Student: The target is the Oscillospiraceae UPF0102 protein BN622_01259: MQQSRSEIGKLGEELTAYYLKRSGYEILRRNFRIKGGEIDIIASKDGIIAFVEVKTRDISAFEHGAQAVNVRKRSLIIRAAQEYSYRYPHEMQPRFDVAEVTVRDGRAVGLKYFDNAFCAESDSSL

The starting nanobody, numbered sequentially, is: DVQLVESGGGLVQPGGSLRLSCAASESYFRYYAMAWYRQGPGEQRELVAVIFSSGSIKYADSVKGRFTISRDNAKNMVYLLMSNLRPEDTAVYYCNRLMFRPWGQGTQVTVSS

Here is the predicted structure of the unmutated complex.
Amino acid sequence: MQQSRSEIGKLGEELTAYYLKRSGYEILRRNFRIKGGEIDIIASKDGIIAFVEVKTRDISAFEHGAQAVNVRKRSLIIRAAQEYSYRYPHEMQPRFDVAEVTVRDGRAVGLKYFDNAFCAESDSSL
Amino acid sequence: DVQLVESGGGLVQPGGSLRLSCAASESYFRYYAMAWYRQGPGEQRELVAVIFSSGSIKYADSVKGRFTISRDNAKNMVYLLMSNLRPEDTAVYYCNRLMFRPWGQGTQVTVSS
Repeated sequence: MQQSRSEIGKLGEELTAYYLKRSGYEILRRNFRIKGGEIDIIASKDGIIAFVEVKTRDISAFEHGAQAVNVRKRSLIIRAAQEYSYRYPHEMQPRFDVAEVTVRDGRAVGLKYFDNAFCAESDSSL
Repeated sequence: DVQLVESGGGLVQPGGSLRLSCAASESYFRYYAMAWYRQGPGEQRELVAVIFSSGSIKYADSVKGRFTISRDNAKNMVYLLMSNLRPEDTAVYYCNRLMFRPWGQGTQVTVSS
């Protein structure tokens, strides 16, 4: 019954973190924020550090598909990822991922995970 | 795959100048902060200078006033102008996306009298 956007967003992040852990990732940080930028989940596996944007959507609201992160959002994600890596040095390979969580009636009903999402052709507007 | 190619190193006398260049094959180059690091013999890599996507710049205390970092986003290039070089500046110099792999091969700078 709860329809809070904050509660739906937390559900999406929890499901995504669970998915990553089951996939063998270590969760390094959640909700990393700096002035002008943020990362929902930071996780690592096999020398890769994944900076994950979680999008949570009601099943009735949008058509499904690979969701490009717009140019402005990408710059903010990159900025936050570099700030994290400056504060917490590592030499891992960066990857920028998107998790799309579908919610129905306050329940998560699906998750699509897109690794390396910044390389999608939707960035042709650059 | 990202590649970083450093160039412009060499042998120079104390007080001399060198200009290092870094070519980056990164489609999002203009959104990245770019940095120069250096590694002397038997030393760990140390941060020398950072130029952020905003244009803000930070320098290590040891090079302030002597080194100038700059970038050309149209050419995906980063530069380090080194002036008034000292023997302790001798190192392999690397450009990097602030600790992200990959690293380039670096370019050797040797300052000797």

Every structure and outcome here is a model's prediction, untested by experiment.

Tell me if Y32->M with R101->H compromises binding.

Tutor: Yes, predicted binding is badly compromised, with no reliable pose. Y32 in CDR1 packs against target I78 and Q82, while R101 in CDR3 hydrogen-bonds to the target backbone at G47, E91 and M92. Histidine may lack arginine's reach, but either substitution could be responsible.

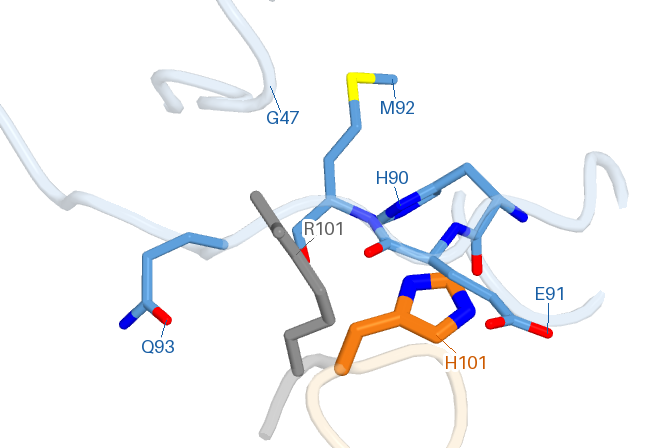
R101->H is overlaid on the parent pose near target G47, E91 and M92, with the old side chain gray, the new orange and the target blue. In every panel, a dashed line is a polar contact in that particular model; the discussion ignores those that don't recur across predictions.

Student: How does Y28->L, Y32->F, F100->W and R101->L fare against the parent sequence?

Tutor: Far worse in the model, which cannot place it confidently. Leucine cannot supply Y28's hydrogen bonds to target R74 and F118, and tryptophan may crowd F100's pocket among target F51, A81 and P94.

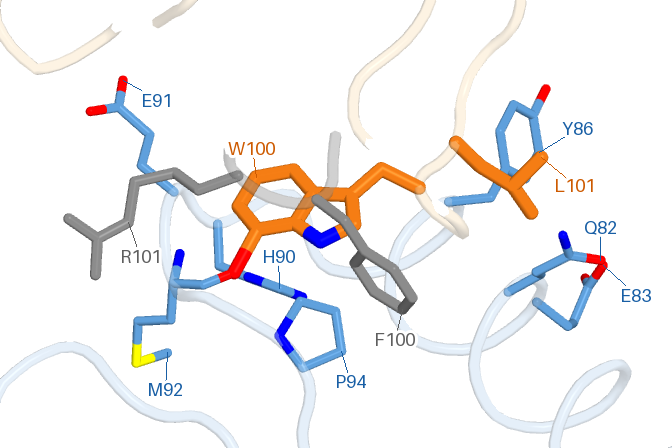
F100->W and R101->L are shown near target Q82, H90, E91 and M92.

Student: Would Y31->D loosen the grip?

Tutor: No, the predicted grip tightens, so this becomes the parent sequence. Tyrosine packs on target V71, S75 and I78. Aspartate gives up V71 but hydrogen-bonds to S75, which probably suits this polar spot. Nanobody Y28 also trades its hydrogen bond to target R74 for one to S122.

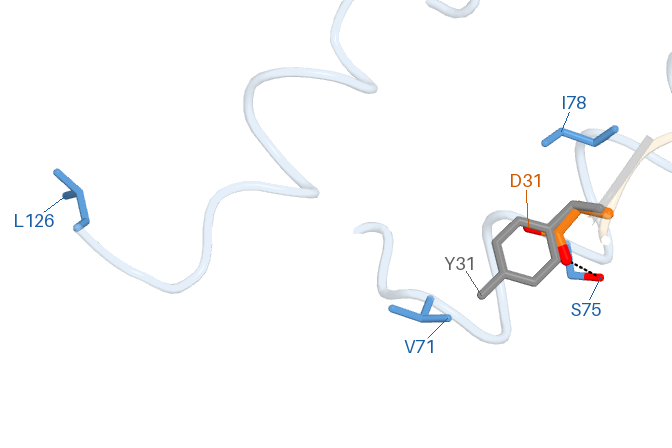
Y31->D is shown near target V71, S75 and I78.

Student: Is A33->P, L98->F, F100->Y and R101->T worth synthesizing for tighter binding?

Tutor: No, it is predicted to bind far worse, without a dependable pose. A33's backbone hydrogen-bonds to target Q82, and proline has no amide hydrogen to donate. The three CDR3 changes could matter just as much.

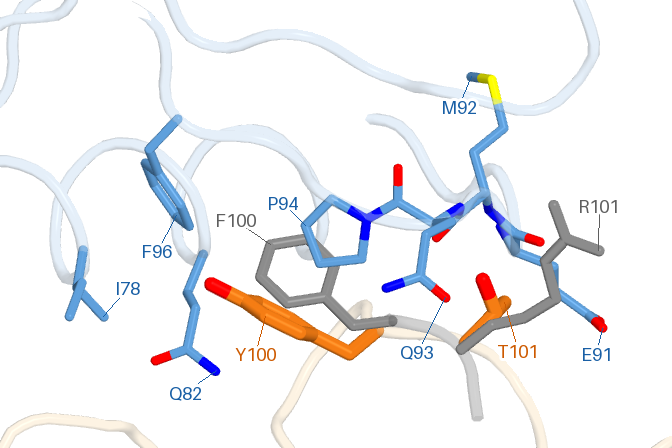
F100->Y and R101->T are overlaid on the parent pose near target Q82, E91 and P94.

Student: Tell me if Y28->W compromises binding.

Tutor: Yes, predicted binding weakens. Tyrosine packs on target R74, F118 and S122 and hydrogen-bonds to S122. Tryptophan lies against V71 and A120 instead, and nanobody D31 loses target I78. In this setting, the new contacts apparently fail to compensate.

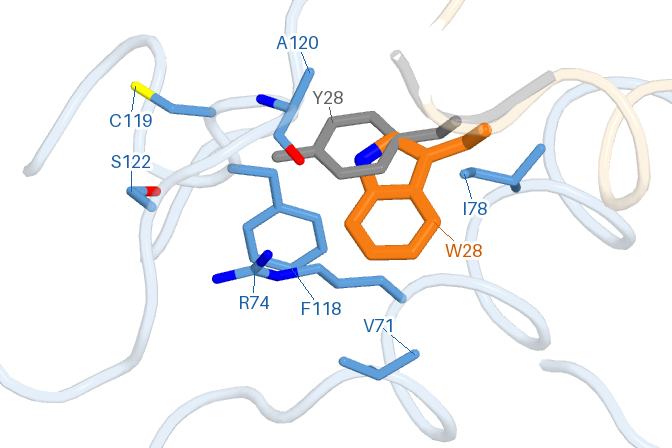
Y28->W is shown near target V71, R74, F118 and A120.

Student: How does S27->F, Y28->W, L98->I and M99->N compare?

Tutor: It fares better in the prediction, and all four carry forward. N99 drops methionine's contact with target E91 but hydrogen-bonds to the S85 backbone, a plausible gain. I98 keeps target Y86 while losing Q82, F27 grazes D123, and W28 now rests on R74. W28's effect may depend on its neighbors, though no substitution can take sole credit.

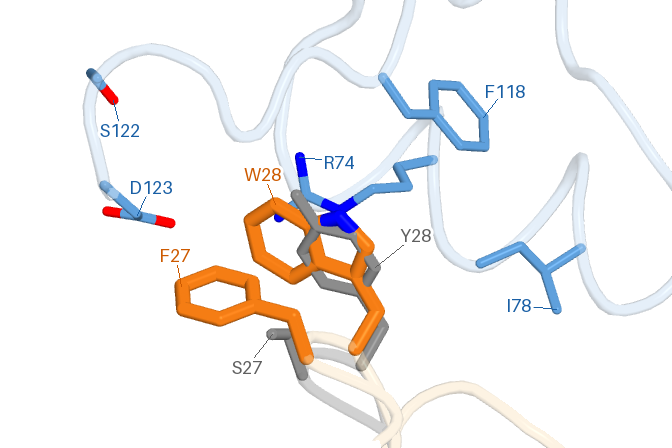
Y28->W and S27->F are shown near target R74, S122 and D123.

Student: Would F27->V with N99->D lose grip?

Tutor: Yes, the modelled grip loosens sharply, leaving no convincing pose. F27 has little contact to lose, so I suspect position 99: aspartate cannot donate a side-chain hydrogen bond to target S85's carbonyl as asparagine can.

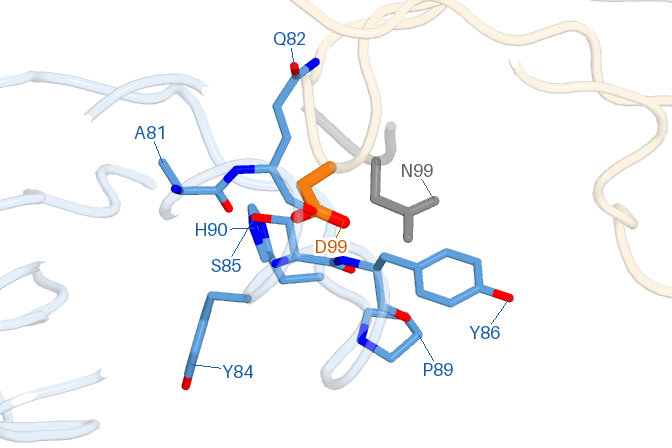
N99->D is overlaid on the parent pose near target S85 and P89.

Student: Is R97->L with N99->Q worth making?

Tutor: No, expected binding is far worse and the pose uncertain. R97 bonds to target Q82 through its backbone, which leucine retains, so that contact doesn't explain it. Glutamine's extra carbon might misplace its amide beside target S85.

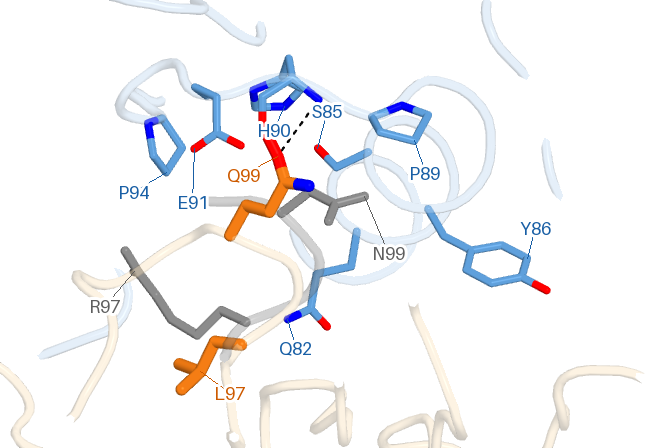
N99->Q and R97->L are shown near target Q82, S85 and P89.

Student: Tell me if D31->H, S53->E, K58->R and N99->F compromise binding.

Tutor: Yes, severely, according to the model. The pose shifts, and in CDR2, E53 and R58 gain salt bridges to target R79 and E83. But H31 loses the bridge D31 now makes with target R74, and F99 packs on S85 without hydrogen-bonding. The losses seem to outweigh the gains.

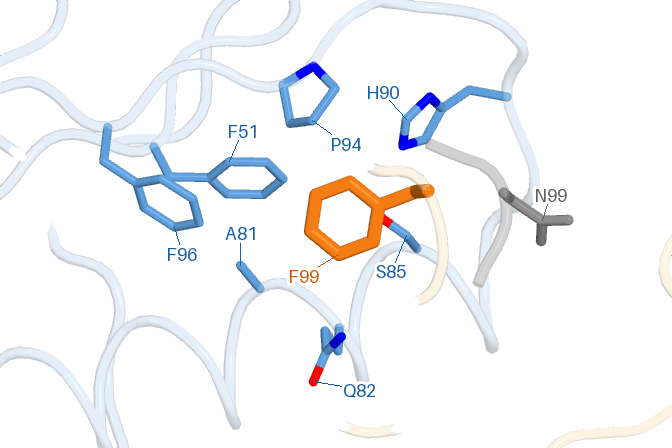
N99->F is shown near target F51, Q82 and S85.

Student: How does Y32->W with I57->L fare?

Tutor: Better, by prediction, and both join the parent sequence. W32 keeps target I78 and Q82 and reaches F96, while nanobody F100 adds target I49. Position 57 makes no steady contact either way, so the larger ring covering more hydrophobic surface is the likelier cause.

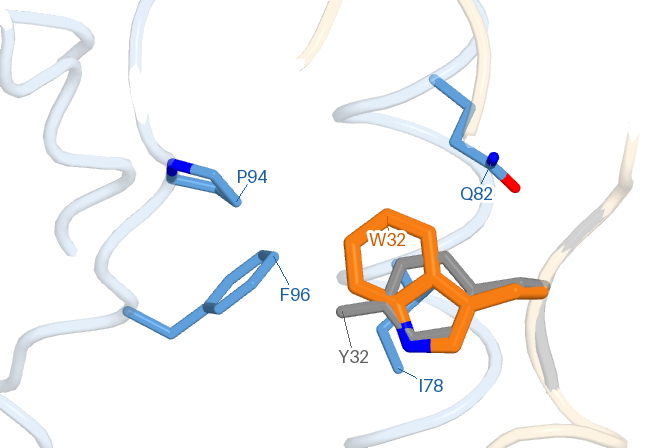
Y32->W is shown near target I78, Q82, P94 and F96.

Student: Would W28->F with D31->L lose grip?

Tutor: Yes, the predicted grip loosens greatly, and no trustworthy pose emerges. Both parent residues meet target R74, W28 by packing and D31 by charge. Phenylalanine offers less surface, and leucine cannot form the salt bridge.

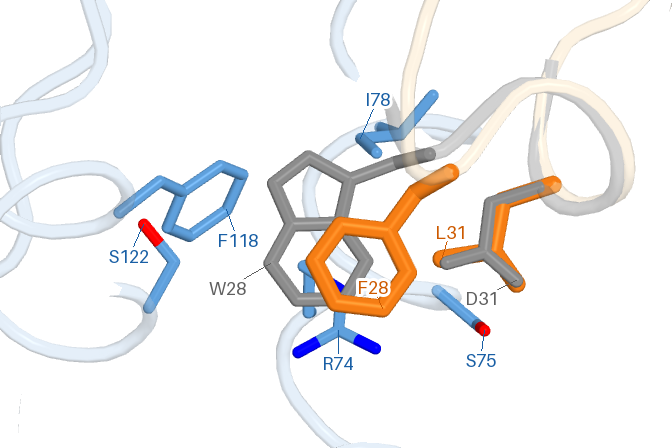
D31->L and W28->F are overlaid on the parent pose near target R74, S75 and S122.

Student: Is F100->W alone worth synthesizing?

Tutor: No, it is predicted to bind much worse. Tryptophan occupies the same pocket, swapping target I49 for F96 and even hydrogen-bonding to S85 and H90. However, nanobody N99 loses its bond to the S85 backbone, suggesting that the bulkier ring disturbs the loop.

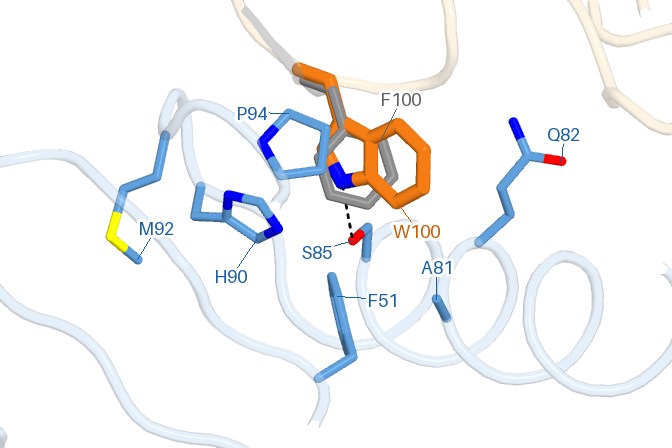
F100->W is shown near target F51, S85, H90 and P94.

Student: Tell me if D31->Y, I98->L, F100->L and R101->G compromise binding.

Tutor: Yes, predicted binding suffers heavily, with no credible pose. Y31 and L98 both occur in the starting design, so suspicion falls more on the others. Leucine may underfill F100's pocket, and glycine removes the side chain lying along target E91, M92 and Q93.

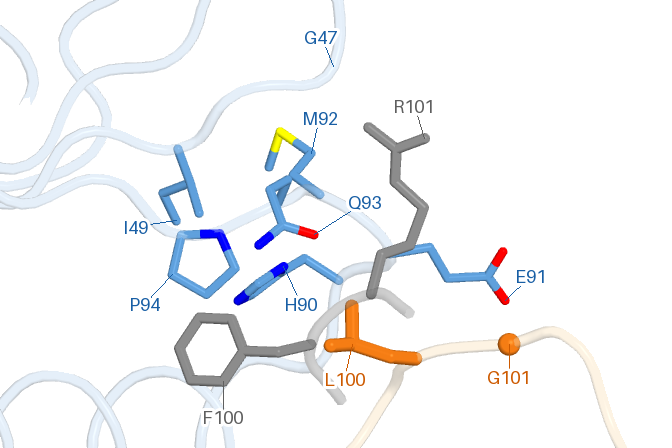
F100->L and R101->G are shown near target I49, E91, M92 and P94.

Student: How does K58->L with N99->K compare?

Tutor: Far worse in the model. Position 58 loses only a glancing contact with target Y86. K99 abandons target S85 and P89 and merely brushes H90 and E91, probably the greater loss. A new hydrogen bond from nanobody W103 to target E91 doesn't rescue it.

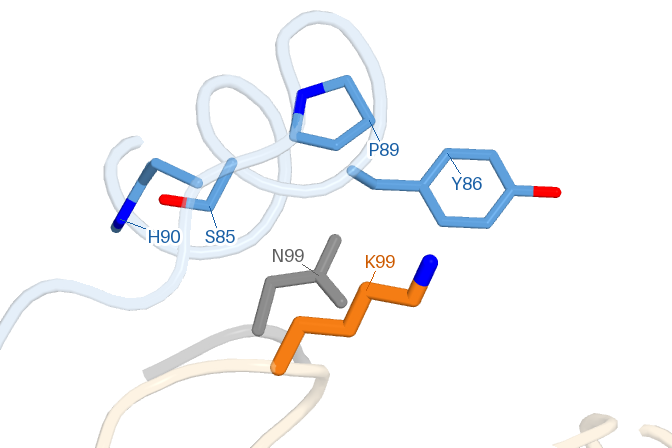
N99->K is shown near target S85, P89 and H90.

Student: Would D31->T, K58->F, N99->R and F100->Y lose grip?

Tutor: Yes, the computed grip is much looser and the pose unresolved. Threonine removes the charge facing target R74, arginine may be too long beside S85, and tyrosine brings a hydroxyl to a largely hydrophobic pocket. Their effects can't be separated.

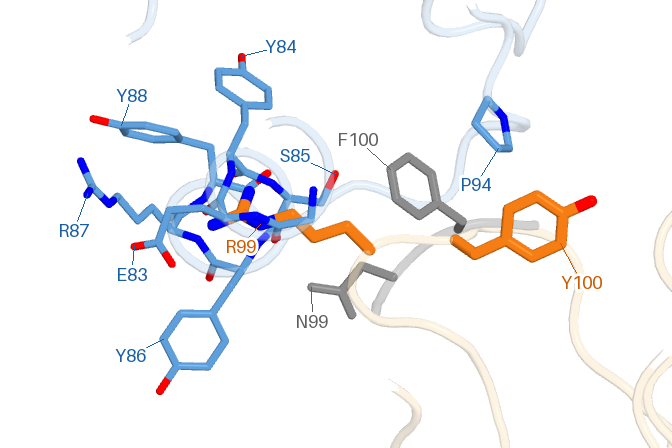
F100->Y and N99->R are overlaid on the parent pose near target Q82, S85 and Y86.

Student: Is F27->S, W28->F, W32->Y and N99->M worth making?

Tutor: No, predicted binding is far worse. The pose shifts: M99 moves into the pocket F100 holds in the parent, while F28 and Y32 meet target E121 and A120. Nanobody D31 and R45 lose their salt bridges to target R74 and E91, and R97 its bond to Q82. Three substitutions restore starting residues, so the combination seems to be the problem.

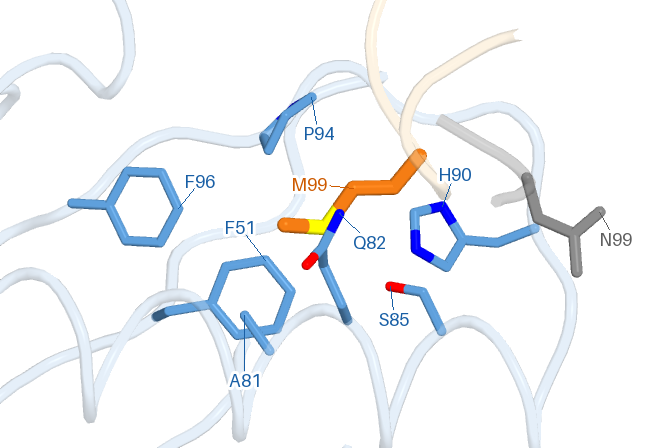
N99->M is shown near target F51, A81, S85 and P94.

Student: Which design is best overall?

Tutor: The one carrying S27->F, Y28->W, Y31->D, Y32->W, I57->L, L98->I and M99->N. It has a confident pose and is predicted to bind far better than the start: DVQLVESGGGLVQPGGSLRLSCAASEFWFRDWAMAWYRQGPGEQRELVAVIFSSGSLKYADSVKGRFTISRDNAKNMVYLLMSNLRPEDTAVYYCNRINFRPWGQGTQVTVSS

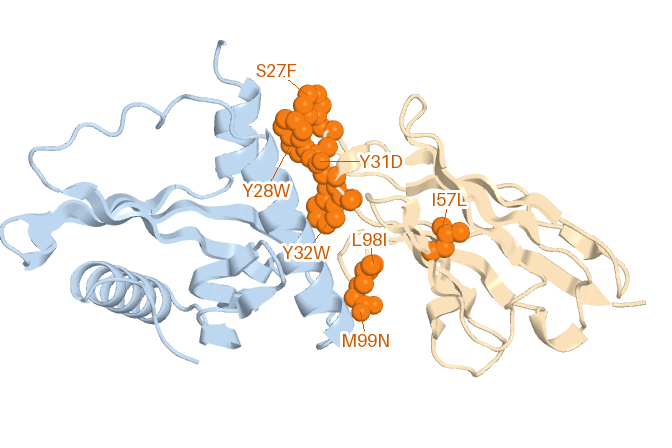
The final complex shows the target in pale blue, the nanobody in pale orange and the changed side chains as orange spheres.

Student: What does this target want from a binder?

Tutor: The predictions favor phenylalanine at nanobody position 100, in the pocket lined by target I49, F51, A81 and P94. Beside it, they favor R101 along target E91 to Q93, a small hydrogen-bond donor at 99 for the S85 backbone, and an aliphatic residue at 98 against Y86. In CDR1, they favor aspartate at 31 facing target R74 and S75, a large aromatic at 32 reaching F96, and an aromatic at 28, with tryptophan helped by its context. The best design also keeps backbone bonds from A33 and R97 to target Q82, and framework R45's salt bridge to E91.

The clearest thing to avoid is tryptophan at 100. Replacing R101, or putting charge or a ring at 99, also goes with poor predicted binding, though only ever alongside other substitutions.